Interviewer: The target is translation initiation factor 2 subunit beta from Pyrobaculum aerophilum: MDSEYAALLERAYKLVAPKAQRRAEIPKIEVENMPRKTIIPNFGQIAKRLNRDVYFMAKFFQKELAVPGTLEGDVFTLHGEKSPKVVEAVYDRFIRYYVVCPVCNSIDTELRKEGRIFIMRCLACGASTPVRPL

The starting minibinder is: NSNMTLDEARERYSKKFPEAVFDKLEAMVKEIMAAAGGDEDEVVALTFERRREIDDLVEKYKGYFKGDYGELEMEMILNMAFLDIYYALKNQ

This is the structural model for those sequences.
């Protein structure tokens, strides 16, 4: 393969890949359901990779799934049996509500607490947007 | 979620928040266990229904936590203490 041609393809890929990079950078949620428990062993890792407060994410999951949860290291345990599909739907809502910039669709965002509300700041486009309250 | 006794739980959490908060959590656990009558699904339901009481404890005692914790982290600490107390009392 011509090395100049390969370099051009790589540069073109980087220019058009923001959506593909977004999908590749959103970690998959690992769910292990059992009687009376739902375990998310990579919950803390997800929070770190998304640059989100793990306790903010934990509160959202507990509220949406209507069960209490506990966190030990990276492992989040919901104290109720929830199917993987139900947990994955809550995760998709978390991403949409609190991670994806509503202006430019980048996931390169962070949350900051300002008074009693949380503000999403997009590091890609500079937008600041209040998020849904917990 | 261990074989922790109630005394061990009290000692563990004495490093994180005042004993008055532990006493309130213990009382809450006992009330829920009594209302649930041995039904673990009802313990879960009552715990969720009364979750605002955890938020209220954080709001009232946040200045007395023994560490530099955010409020959402304090809520998780109290959830963990609640469950450690529950299992300690259940396994007596």
């Amino acid at each position: 393969m011509d090395s100049e041609y390969a370099a051009l393809l790589e540069r073109a890929y980087k220019l058009v890949a923001p959506k593909a990079q977004r999908r590749a950078e959103i970690p998959k949620i690992e769910v292990e359901n059992m009687p009376r428990k739902t375990i998310i062993p990579n919950f803390g890792q997800i929070a770190k990779r998304l640059n989100r407060d793990v306790y903010f994410m934990a509160k959202f999951f507990q509220k949406e799934l209507a069960v209490p949860g506990t966190l030990e290291g990276d492992v989040f345990t919901l104290h109720g049996e929830k199917s993987p599909k139900v947990v994955e739907a809550v995760y998709d809502r978390f991403i949409r509500y609190y991670v994806v910039c509503p202006v430019c669709n980048s996931i390169d965002t962070e949350l900051r607490k300002e008074g009693r509300i949380f503000i999403m700041r997009c590091l890609a486009c500079g937008a600041s947007t209040p998020v849904r309250p917990l | 979620n261990s074989n922790m006794t109630l005394d061990e739980a009290r000692e563990r959490y004495s490093k994180k928040f005042p004993e008055a908060v532990f006493d309130k959590l213990e009382a809450m656990v006992k009330e829920i266990m009594a209302a649930a009558g041995g039904d673990e699904d009802e313990v879960v339901a009552l715990t969720f229904e009364r979750r605002r009481e955890i938020d209220d404890l954080v709001e009232k005692y946040k200045g007395y936590f023994k560490g530099d914790y955010g409020e959402l982290e304090m809520e998780m600490i109290l959830n963990m203490a609640f469950l450690d107390i529950y299992y300690a009392l259940k396994n007596q």

Designer: All the structures and binding effects we discuss are predicted, not measured.

Interviewer: Is the variant with glycine in place of Glu40, histidine in place of Asn79 and lysine in place of Met80 a poorer binder than the start?

Designer: Yes, far poorer, by prediction. Lys80 gains a salt bridge to target Glu72, but position 40 loses its bridge to target Arg36, and 79 its hydrogen bond to target Gln62. No single mutation can take the blame.

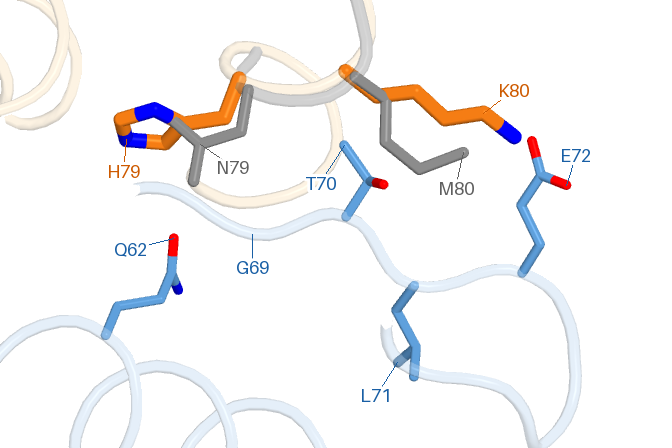
Lysine replacing Met80 and histidine replacing Asn79, old side chains gray and new orange, with target Gln62, Thr70 and Glu72 in blue. Dashes in these pictures mark polar contacts in a single prediction; the text counts only contacts that most of the models share.

Interviewer: What is the expected outcome of phenylalanine in place of Met80?

Designer: Probably greatly diminished binding. Met80, on helix 4, lies against target Thr70, and with phenylalanine no reliable binding arrangement emerges. The rigid ring may not fit there.

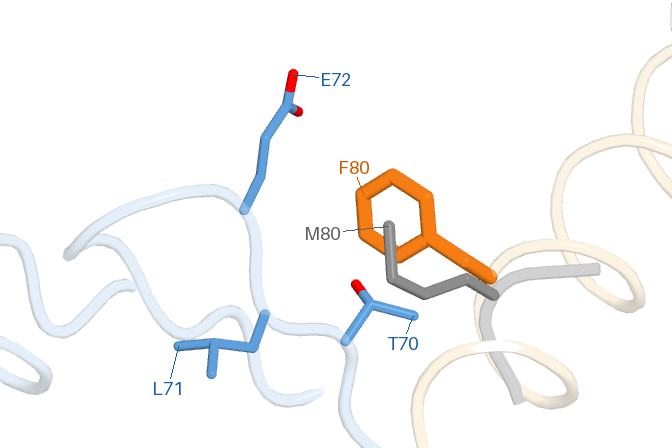
Phenylalanine replacing Met80, with target Thr70, Leu71 and Glu72.

Interviewer: What's the verdict on leucine in place of Glu73?

Designer: Unfavourable, with much weaker predicted binding. Glu73 rests against target Tyr55, whereas the variant's placement is uncertain. Perhaps the tyrosine needs a polar partner here.

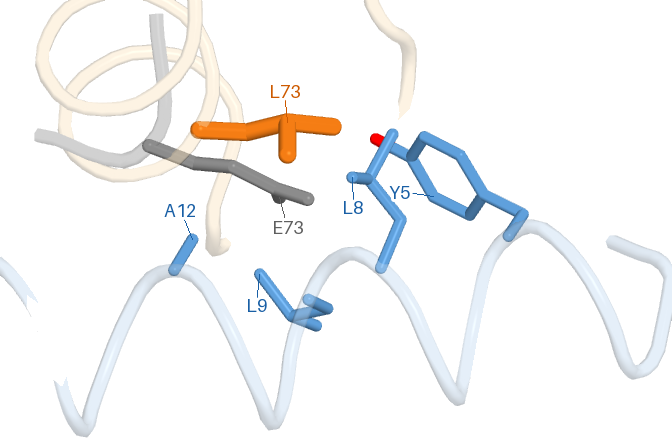
Leucine replacing Glu73, with the old binder overlaid on the new pose beside target Tyr5, Leu8, Leu9 and Ala12.

Interviewer: Is the binder improved by aspartate in place of Glu73?

Designer: It appears not; predicted binding worsens sharply, again without a dependable pose. Aspartate keeps the charge but is shorter, so meeting target Tyr55 may take both glutamate's reach and its polarity.

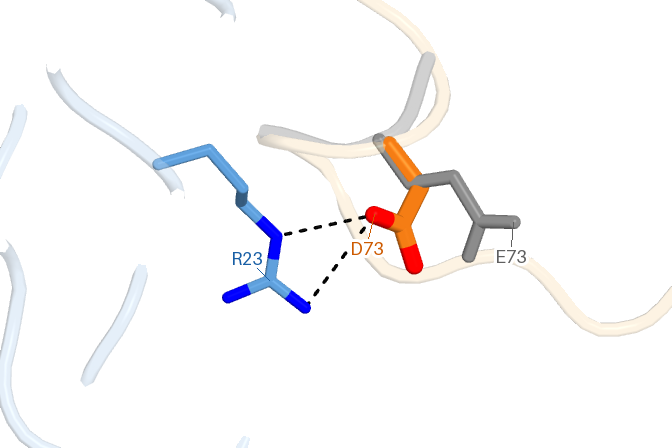
Aspartate replacing Glu73, with the old binder overlaid on the new pose beside target Arg23.

Interviewer: Were the binder to carry glutamate in place of Asp55, how would it fare?

Designer: Likely better than the start, so this becomes the baseline. Both residues form a salt bridge from helix 3 to target Lys59. The contacts don't explain the gain, though the extra length may let the charges meet more comfortably.

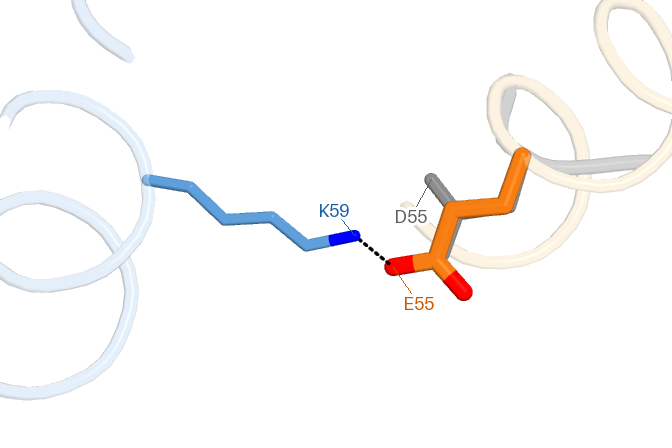
Glutamate replacing Asp55, with target Lys59.

Interviewer: Does asparagine in place of Met80 make a poorer binder than that baseline?

Designer: No, it's predicted to be better, and it carries forward. Asparagine keeps the contact with target Thr70 and adds a hydrogen bond to the backbone of target Leu71. A small amide seems well suited to this strand's available backbone. Binder Glu40 also settles against target Arg36.

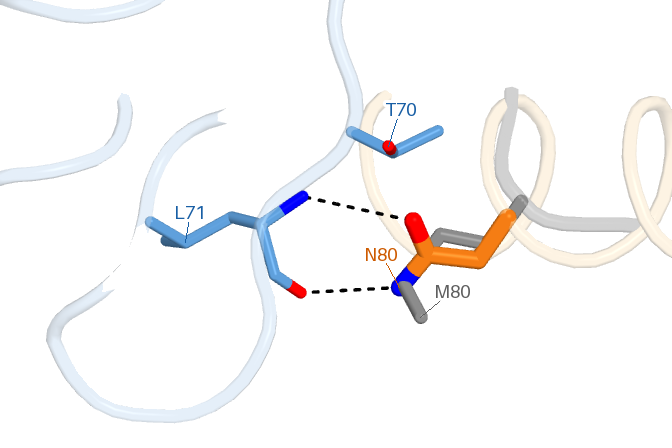
Asparagine replacing Met80, with target Thr70 and Leu71.

Interviewer: What should we expect from alanine in place of Asn80?

Designer: Probably much diminished binding. Alanine loses that hydrogen bond and only grazes target Thr70. Binder Val44 and Leu83 also lose contact with target Pro68 and Thr70, respectively. Smallness alone apparently isn't enough.

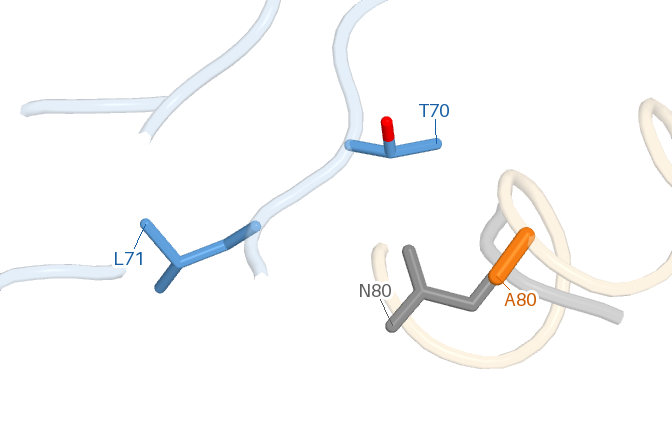
Alanine replacing Asn80, with target Thr70 and Leu71.

Interviewer: What's the verdict on asparagine in place of Phe48?

Designer: Unfavourable, with weaker modelled binding. From helix 3, Phe48 covers target Lys63, Ala66 and Val67. Asparagine reaches only Ala66, hydrogen bonding to its backbone. Other contacts slip, including binder Asn79's bond to the backbone of target Gly69, and binder Arg51 comes near target Lys63, where like charges may repel.

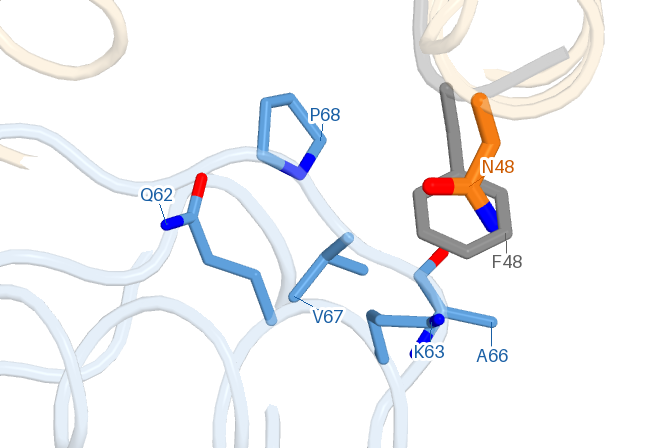
Asparagine replacing Phe48, with target Lys63, Ala66 and Val67.

Interviewer: Is the binder improved by isoleucine in place of Met76?

Designer: It appears not; predicted binding hardly changes, so methionine stays. Met76 lies against target Tyr55, Gly69, Thr70 and Leu71. Isoleucine keeps Tyr55 and Leu71 and picks up target Ala58, apparently an even trade between similarly sized hydrophobic residues.

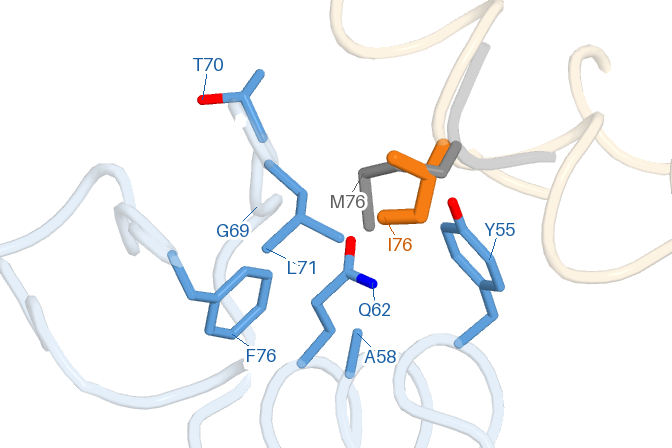
Isoleucine replacing Met76, with target Tyr55, Ala58, Gly69, Thr70 and Leu71.

Interviewer: How would the binder fare with tyrosine in place of Glu40?

Designer: Likely on par with the baseline, which stands. Tyrosine still leans on target Arg36, although the salt bridges from binder positions 40 and 41 both disappear. A ring against the arginine may compensate, or those bridges may contribute little.

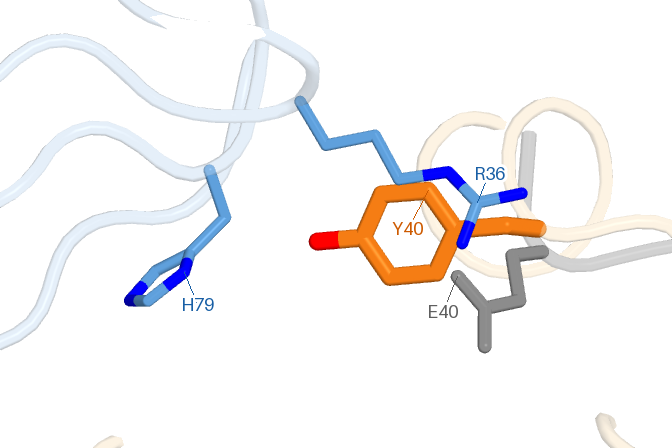
Tyrosine replacing Glu40, with target Arg36 and His79.

Interviewer: Take tyrosine in place of Phe48, aspartate in place of Glu71 and phenylalanine in place of Met76. Is that a poorer binder?

Designer: Yes, poorer in the predictions. Tyr48 trades target Lys63 for Pro68, and Asp71 loses a salt bridge to target Lys113. Phe76 reaches target Ala58, Lys59 and Gln62 but leaves Thr70. Binder Glu73 loses a hydrogen bond to target Tyr55, and Asn80 its contact with target Thr70. Added bulk may disturb these neighbours, but the mutations' effects can't be separated.

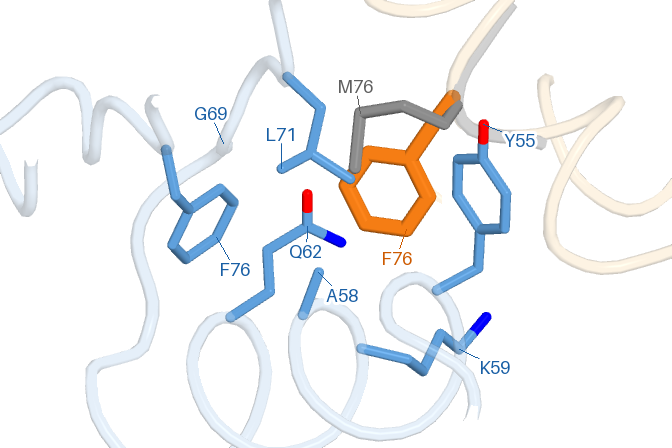
Phenylalanine replacing Met76, with target Tyr55, Ala58, Lys59 and Gln62.

Interviewer: What is the expected outcome of leucine in place of Thr47, glutamine in place of Arg51 and phenylalanine in place of Leu83?

Designer: Probably improved binding, and all three join the baseline. Leu47 keeps threonine's contact with target Pro68. Phe83 retains target Thr70 and His79 and adds Pro68, which binder Phe48 now meets instead of target Lys63. Gln51 only brushes the target, where arginine had no stable contact, and Glu40 loses its salt bridge. Better hydrophobic cover of the proline is plausible, as is removing a positive charge near target Lys59, but the credit belongs to the group.

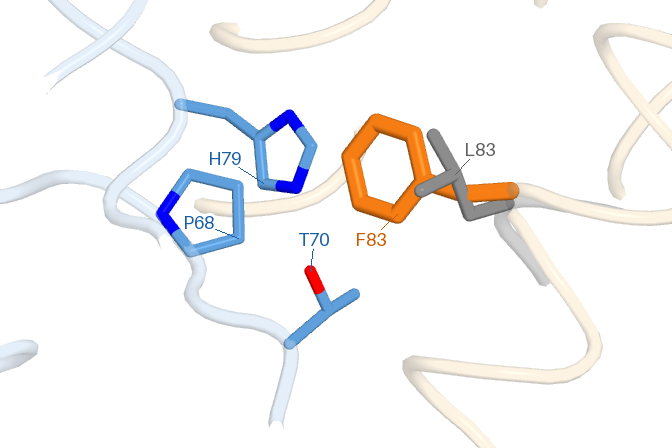
Phenylalanine replacing Leu83, with target Pro68, Thr70 and His79.

Interviewer: What's the verdict on alanine in place of Phe48?

Designer: Neutral. Computed binding is about unchanged, and Phe48 stays. Alanine scarcely reaches target Ala66, Val67 and Pro68, which the ring covers, so the ring seems dispensable in this baseline. Asparagine's earlier cost may reflect its polarity or its different neighbours.

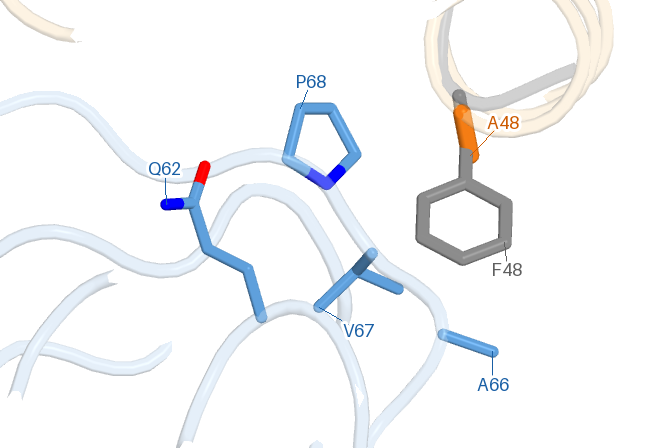
Alanine replacing Phe48, with target Ala66, Val67 and Pro68.

Interviewer: Is the binder improved by combining alanine in place of Phe48, aspartate in place of Glu75 and phenylalanine in place of Met76?

Designer: It appears not; predicted binding worsens. Ala48 touches target Val67 and Pro68, and Asp75 keeps the salt bridge to target Lys59. Binder Phe76 gains contacts along the target helix but gives up target Thr70 and Leu71. Since alanine alone is neutral, suspicion falls on the other mutations or the combination.

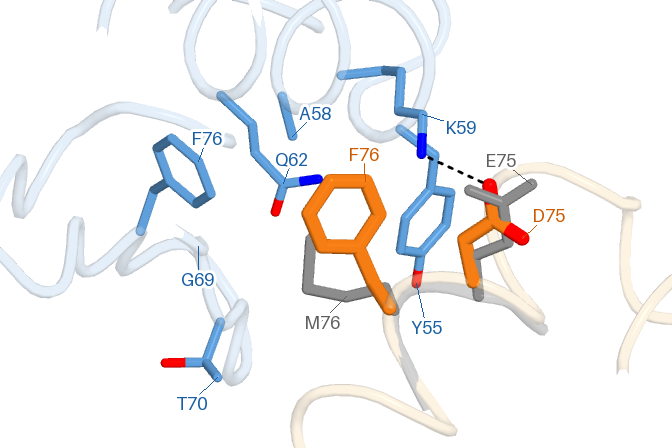
Phenylalanine replacing Met76 and aspartate replacing Glu75, with target Tyr55, Ala58, Lys59 and Gln62.

Interviewer: Which design ranks best overall?

Designer: The one with Leu47, Gln51, Glu55, Asn80 and Phe83, predicted to bind far better than the start: NSNMTLDEARERYSKKFPEAVFDKLEAMVKEIMAAAGGDEDEVVALLFERQREIEDLVEKYKGYFKGDYGELEMEMILNNAFFDIYYALKNQ

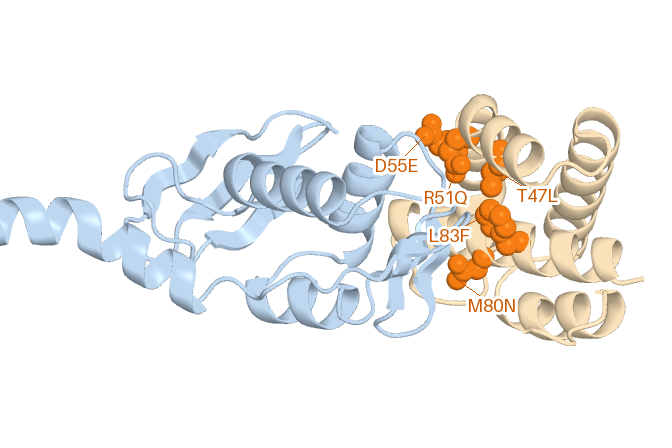
The final complex, target pale blue and binder pale orange, with side chains that differ from the start as orange spheres.

Interviewer: So what does this target want from a binder?

Designer: The predictions favour an interface carried by helices 3 and 4. The clearest preferences are asparagine at 80, bonding to the backbone of target Leu71, and glutamate at 73, against target Tyr55. Glutamates at 55 and 75 pair with target Lys59, Asn79 bonds to target Gln62 and Gly69, and methionine or isoleucine suits 76. Hydrophobic Leu47 and Phe83 around target Pro68 are favoured as a set with Gln51. Position 40 tolerates tyrosine, and 48 alanine.

They disfavour phenylalanine or alanine at 80, leucine or aspartate at 73, and asparagine at 48. Phenylalanine at 76 is suspect despite its broader contacts, though it appears only alongside other mutations.